The starting design was a 121-residue nanobody (VHH) that could not be placed with confidence on its target, a DUF3592 domain-containing protein from Coprobacillaceae. All structures and binding outcomes described here were computed, not measured.

Target sequence: MTETTGSIINIVNTGQVITLTVKYIVDHHVYSFKEEAVLKPARQLLLFKSKRKVPVLGTLRVGQEVTVYYDEKHPSTAYLKDNAR

Starting nanobody: EVQLVESGGGVVQPGGSLRLSCAASGFDFDLTFMSWVRQAPGKGPEWVSYIMLGGSYKRYADSVKGRFTISRDNSKNTLYLQMNSLRPEDTALYYCAKPESVDDDSGSHLSSQGTLVTVSS

A model of the two together, with the target as the first chain:
């Protein structure tokens, strides 16, 4: 797997699932993939009644730069760095 | 109705500078990766640089690295190429373009007339 920088170009929040569309460039060609944003409990130590969850990646916005891992042999096979607990 | 219009080319001495502009319309410029491509006389197209949406991630061909700077102003739908320390081998017709997309089956072969840069003493 090889690392590059991509951009979030779309965020779809259904209330239960946040789906990110990410674009990146490999060898002068644009690739994209969709990935569900992984969530973690909000800082519950500060908010004992809070049941809210937040993205592990932090506050998400369109245009945000993210680190992408992709397969050199099949660059369309890719996933986000740090989108995990 | 997608349009890309380049400007800023001209004749300059070696070591000189030029700034190219590319005015974009008819698409969401803010959501589009942009690039510069050049074609020297008698040669095929050569990729020069690309820039991502926010303008902080930039990449350059080795032949221009350290001399050229790509930038964008999303509020003006404009892409720029600052060319410093110009050399005769930089002589070419320069085009702005959307990079070719593999996963998107839309026509991304948009190119324009370009702007001619001639570096000659």
């Amino acid at each position: 797997m090889t690392e590059t920088t991509g951009s979030i170009i779309n965020i779809v929040n259904t209330g239960q699932v946040i789906t990110l569309t990410v674009k990146y460039i490999v060898d002068h060609h644009v690739y994209s993939f969709k990935e569900e944003a992984v969530l973690k409990p909000a800082r519950q130590l500060l908010l004992f009644k809070s049941k809210r969850k937040v993205p592990v990646l932090g506050t998400l916005r369109v245009g945000q730069e993210v680190t992408v891992y992709y397969d050199e042999k099949h660059p369309s096979t890719a996933y986000l760095k740090d989108n995990a607990r | 109705e997608v349009q890309l219009v380049e400007s800023g080319g001209g004749v300059v001495q070696p070591g000189g500078s030029l700034r190219l502009s590319c005015a974009a319309s008819g698409f969401d410029f803010d959501l589009t990766f942009m690039s510069w491509v050049r074609q020297a006389p008698g040669k095929g197209p050569e990729w020069v640089s690309y820039i991502m949406l926010g303008g902080s991630y930039k990449r350059y061909a080795d032949s221009v690295k350290g001399r050229f700077t790509i930038s964008r102003d999303n509020s003006k739908n404009t892409l720029y190429l600052q060319m410093n320390s110009l050399r005769p081998e930089d002589t070419a017709l320069y085009y702005c373009a959307k990079p070719e997309s593999v996963d998107d089956d839309s026509g991304s072969h948009l190119s324009s007339q370009g702007t001619l840069v001639t570096v000659s003493s």

Residues are numbered sequentially along each chain, not by an antibody scheme. All changes were in the binder, and each variant was compared with its parent sequence, the best design up to that point.

## Variant 1

F33->M + S56->N gave a poorer predicted binder. The changes removed an aromatic ring from CDR1, the first binding loop, and put an amide in CDR2. Neither this variant nor its parent had a reliable pose, so contacts could not explain the difference.

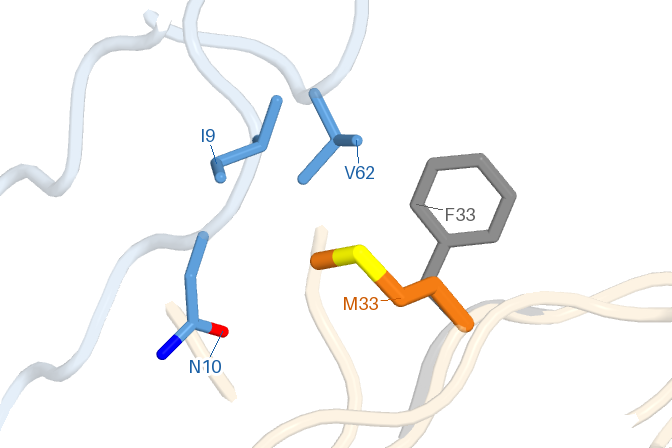
F33->M near target I9, N10 and V62, with the old binder laid onto the new pose (old side chain gray, new orange, target residues blue). Throughout, dashed lines are the polar contacts of just the one model drawn; the text goes by what most predictions agree on, which may be fewer bonds.

## Variant 2

L53->V + E100->P ranked far higher and became the parent sequence. A defined interface appeared, with binder V53 against target G63. In CDR3, P100 rested on target H29 and formed a backbone-to-backbone hydrogen bond with target V30. Proline restricts the backbone and may have helped align the loop with this target strand, although the two changes were not separated.

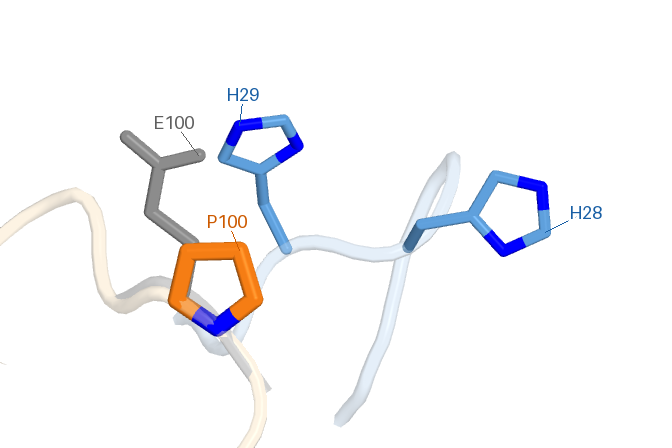
E100->P beside target H28 and H29.

## Variant 3

L31->D + F33->Q ranked far lower. In the parent, F33 lay across target S7, K23, Y24 and I25, while L31 grazed target I9 and V62. With both CDR1 residues made polar, the binder could no longer be placed reliably. Loss of the ring covering these strand residues was a plausible cause.

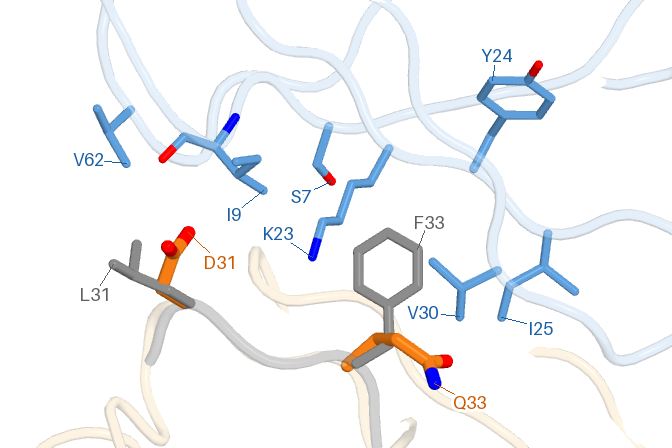
L31->D + F33->Q laid onto the parent's pose, near target S7, I9, K23, Y24, I25 and V62.

## Variant 4

The variant with Y50->F + V102->L was a poorer predicted binder. F50, at the start of CDR2, kept the contact with target I25. Binder V102 had packed against target H29 and Y31 and shared a backbone hydrogen bond with target V30, whereas L102 only brushed V30. The longer leucine may have fitted poorly along the strand, though losing the tyrosine hydroxyl could also have mattered.

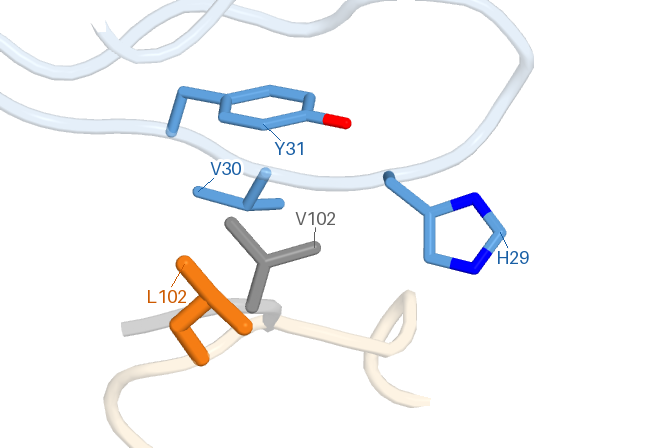
V102->L with target H29, V30 and Y31.

## Variant 5

Y50->F + Y57->L ranked lower than the parent sequence. These CDR2 positions still met target I25 and T5, respectively, but the backbone hydrogen bond between binder residue 57 and target E65 was gone. Y50->F had now appeared in two lower-ranked variants, suggesting a role for the hydroxyl that the contacts did not reveal.

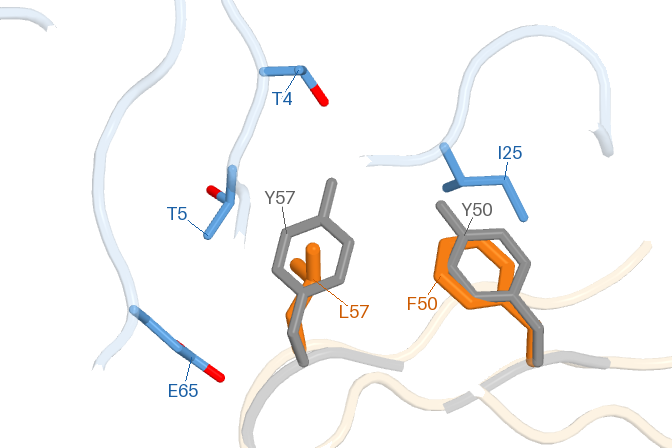
Y50->F + Y57->L with target T4, T5, I25 and E65.

## Variant 6

Y50->L + P100->L produced a poorer predicted binder. L50 still touched target I25, and L100 retained both the packing against target H29 and the backbone bond to target V30. The contacts therefore left the decline unexplained; the tyrosine's size or the proline's rigidity may have been missed.

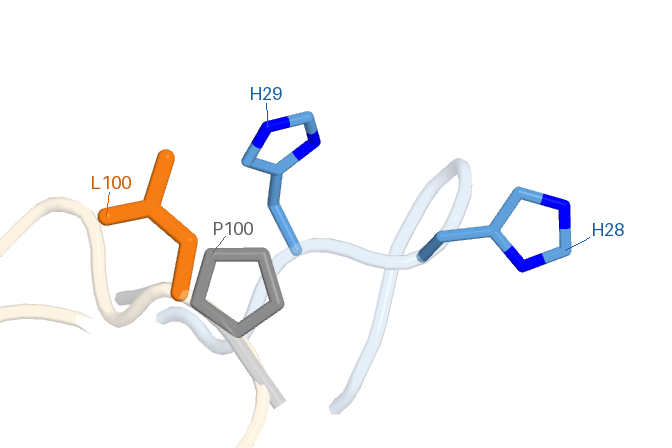
P100->L next to target H28 and H29.

## Variant 7

L31->V + S56->K ranked about level with the parent sequence, which was retained. V31 sat more closely against target I9 than leucine had. K56, like serine, only skimmed target E65, and the opposite charges formed no salt bridge.

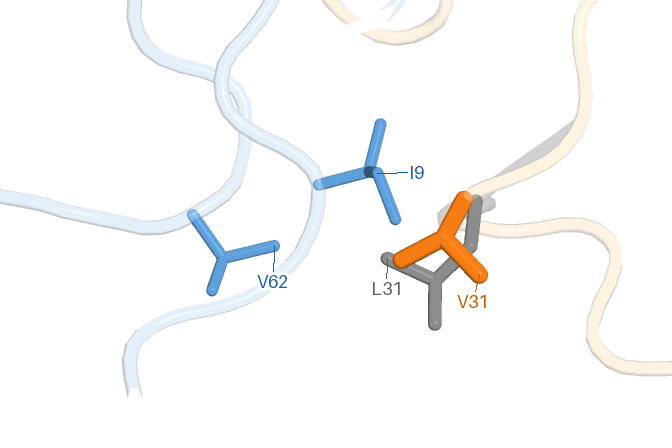
L31->V near target I9 and V62.

## Variant 8

M52->L + Y57->V gave a better predicted binder, and both changes were carried forward. L52 covered target T5 and G6, as methionine had. V57 stayed on target T5 and packed against target E65 in place of the earlier backbone hydrogen bond. The less flexible leucine may have suited the exposed backbone at target G6, but either change could have supplied the gain.

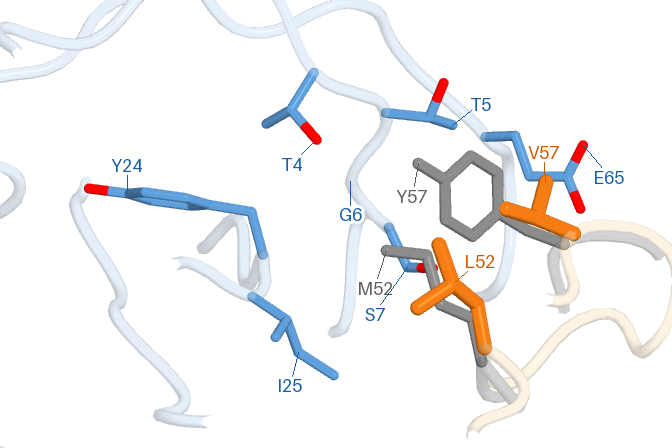
M52->L + Y57->V with target residues including T5, G6 and E65.

## Variant 9

With V53->M + S101->M, the design ranked far lower. Binder residue 53 left target G63 and reached toward target S7 and I9. M101 packed against target K23 and V30, where serine had only grazed V30, and neighboring binder V102 lost its contact with target H29. The long side chains appeared to gain contacts at the expense of the existing fit.

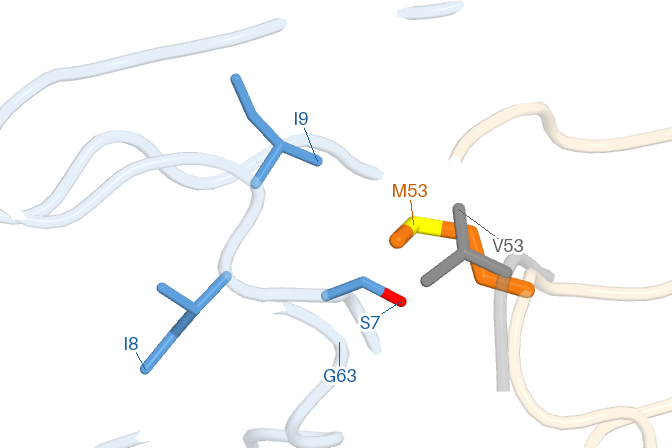
V53->M among target S7, I8, I9 and G63.

## Variant 10

S101->V + V102->Q left the ranking essentially unchanged and was not kept. V101 made only glancing contact with target H29 and V30. Q102 no longer packed against H29, but preserved the contact with target Y31 and the backbone bond to V30. This suggested that backbone pairing mattered more at binder position 102 than a strictly hydrophobic side chain.

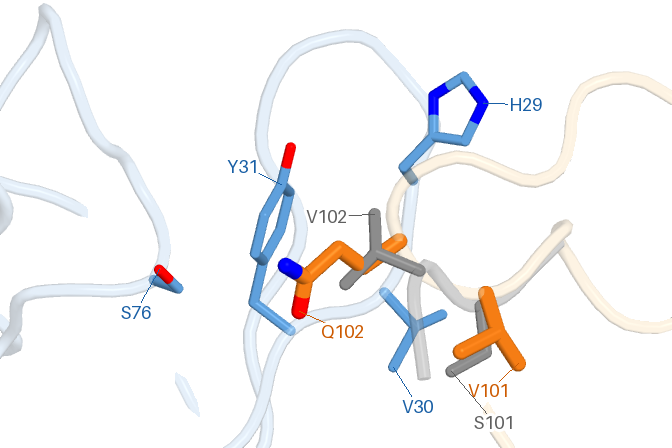
S101->V + V102->Q with target H29, V30, Y31 and S76.

## Variant 11

S56->R + V57->L yielded a poorer predicted binder. In this parent, S56 formed a hydrogen bond with target E65, which arginine scarcely reached despite its complementary charge. L57 remained on target T5 and exchanged packing against E65 for a backbone hydrogen bond. The new bond may not have made up for the two interactions lost.

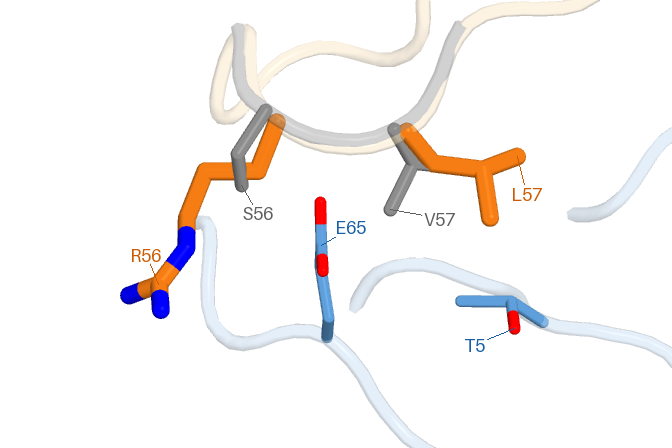
S56->R + V57->L beside target T5 and E65.

## Variant 12

Y50->R + L52->F ranked far lower, with no dependable binding pose. Binder Y50 had rested on target I25, and L52 on target T5 and G6. A charge beside the nonpolar isoleucine, a bulky ring against the strand, or both could have disrupted the interface.

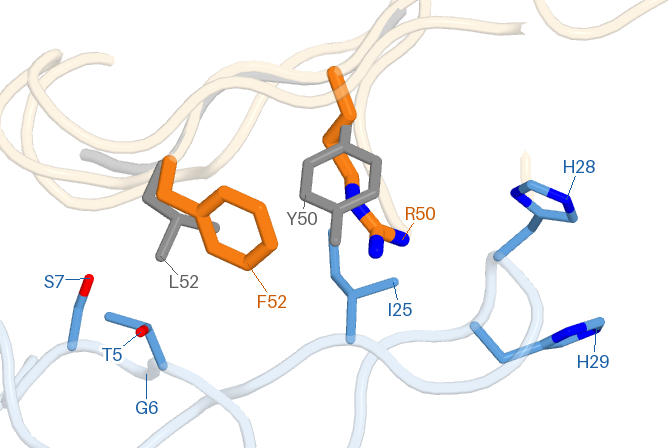
Y50->R + L52->F laid onto the parent's pose, near target T5, G6, S7, I25, H28 and H29.

## Variant 13

The S56->Y + S101->L variant was a poorer predicted binder. Y56 lost the serine's hydrogen bond to target E65 and hardly touched that residue. L101 packed against target V30, while binder V102 lost target H29. The same loss had accompanied M101, suggesting that a long side chain here disturbed its neighbor.

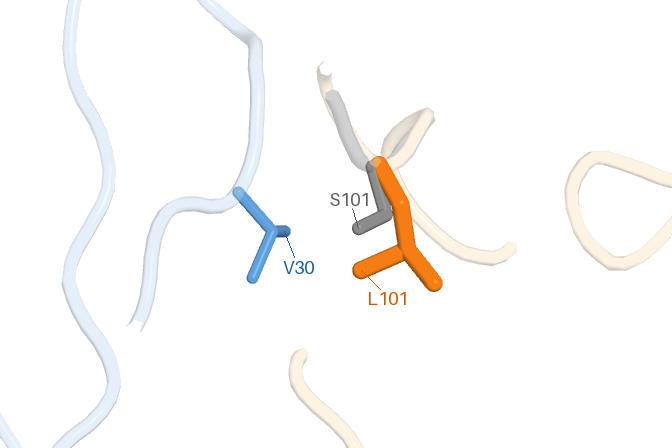
S101->L next to target V30.

## Variant 14

F33->L + S101->N ranked far lower. L33 retained target K23, Y24 and I25, but did not reach target S7 and V30 as phenylalanine had. New packing of binder N101 on target V30 and binder V53 on target S7 did not compensate. The breadth of the aromatic ring probably mattered, although its effect was not isolated.

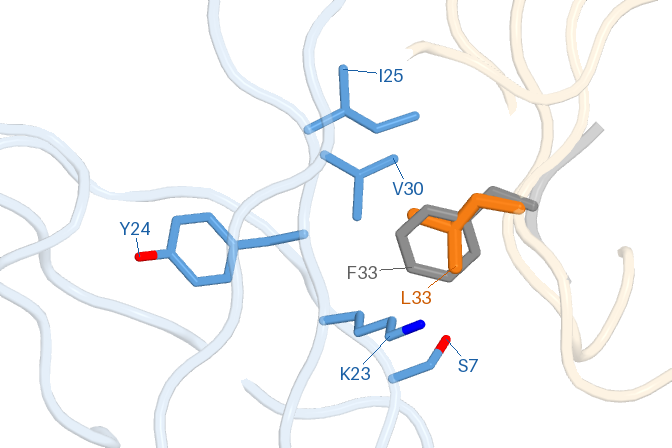
F33->L with target S7, K23, Y24, I25 and V30.

## Variant 15

G54->E + V57->Y ranked higher and became the parent sequence. Glycine had made only slight contact with target G63 and E65. E54 packed against G63 and formed a salt bridge with R61 in a target loop, though it also lay near the like charge of E65. Restoring Y57 kept the contact with target T5 and traded packing on E65 for the backbone hydrogen bond. The salt bridge was a plausible contributor, but the gain belonged to the pair.

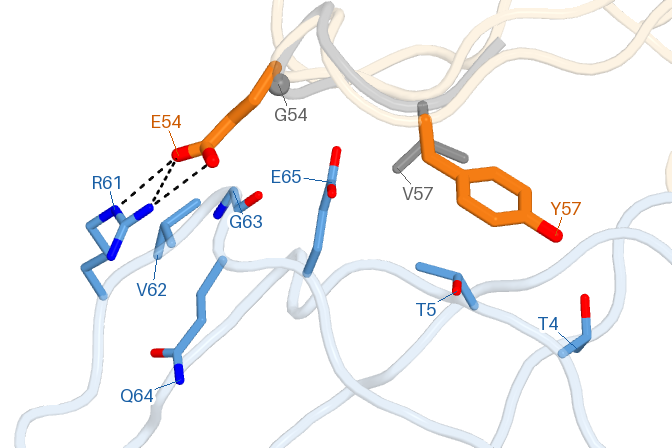
G54->E + V57->Y with target residues including T5, R61, G63 and E65.

## Variant 16

E54->A + S56->F gave a comparable predicted binder, and the parent sequence stayed in place. A54 packed against target E65, giving up both the salt bridge to target R61 and the close approach of like charges. F56 added packing and a backbone hydrogen bond to E65, while binder L31 and V53 settled against target I9. These gains may have balanced the lost salt bridge.

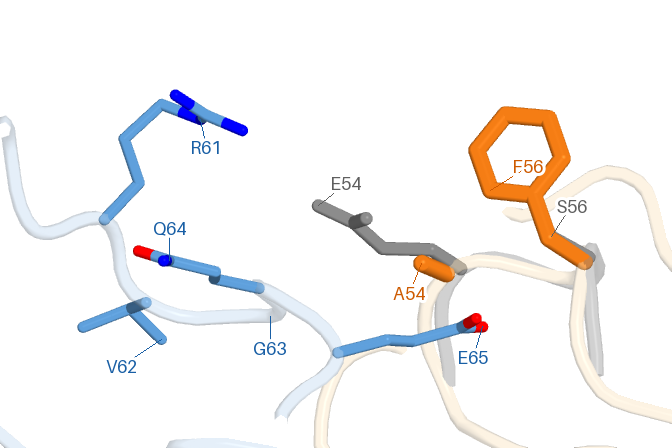
E54->A + S56->F alongside target R61, V62, G63, Q64 and E65.

## Variant 17

Y50->F + S101->R made a far poorer predicted binder, whose position on the target was uncertain. In the parent, Y50 had contacted target I25 and S101 had lightly touched target V30. Earlier variants with F50 had kept a defined pose, so the long, charged arginine was the likelier cause, although those variants came from a different parent.

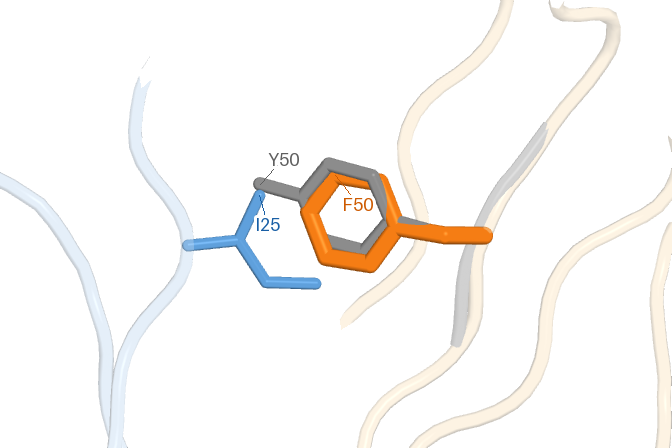
Y50->F laid onto the parent's pose, beside target I25.

## The final design and what the predictions favored

Variant 15 was the best design overall. It ranked far higher than the start, carried M52->L + L53->V + G54->E + E100->P, and had a confidently predicted interface.

Final sequence: EVQLVESGGGVVQPGGSLRLSCAASGFDFDLTFMSWVRQAPGKGPEWVSYILVEGSYKRYADSVKGRFTISRDNSKNTLYLQMNSLRPEDTALYYCAKPPSVDDDSGSHLSSQGTLVTVSS

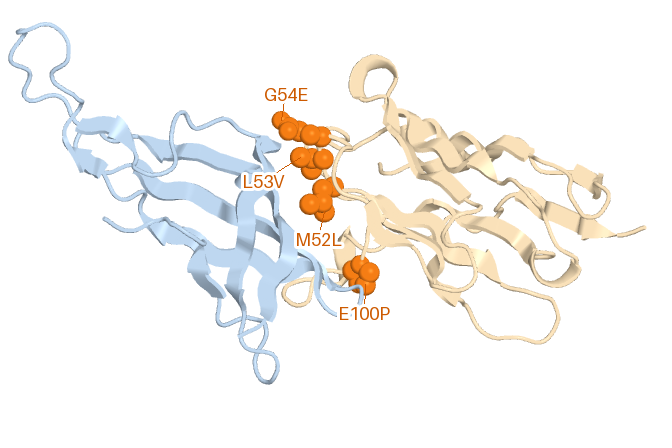
The final complex, with the target pale blue, the binder pale orange and side chains that differ from the start shown as orange spheres.

The predictions favored a binder that covered the target's strands with aromatic and compact nonpolar side chains. At the center, binder F33 spanned target S7, K23, Y24, I25 and V30. Binder Y50 and P99 joined it around target I25, and framework residue W47 met target H28. Every variant that replaced F33 or Y50 ranked lower, though always with a second change present.

In CDR3, the favored arrangement paired the backbones of P100 and V102 with target V30, with packing on target H29 and Y31. Serine at binder position 101 suited this arrangement, and valine was tolerated together with Q102. In CDR2, the predictions favored leucine at 52 over target T5 and G6, a compact valine at 53 against target G63, and tyrosine or valine at 57 on target T5. Binder E54 offered a salt bridge to target R61, although A54 with F56 ranked about as well.

The changes to avoid, as inferred from paired substitutions, were loss of the ring at binder position 33, replacement of tyrosine at 50, extra bulk at 52 or 53, leucine at 57, and long side chains at 101. Positive charge at 56 brought no predicted benefit despite the nearby target E65, and added contacts did not help when the central packing or the fit of CDR3 was weakened.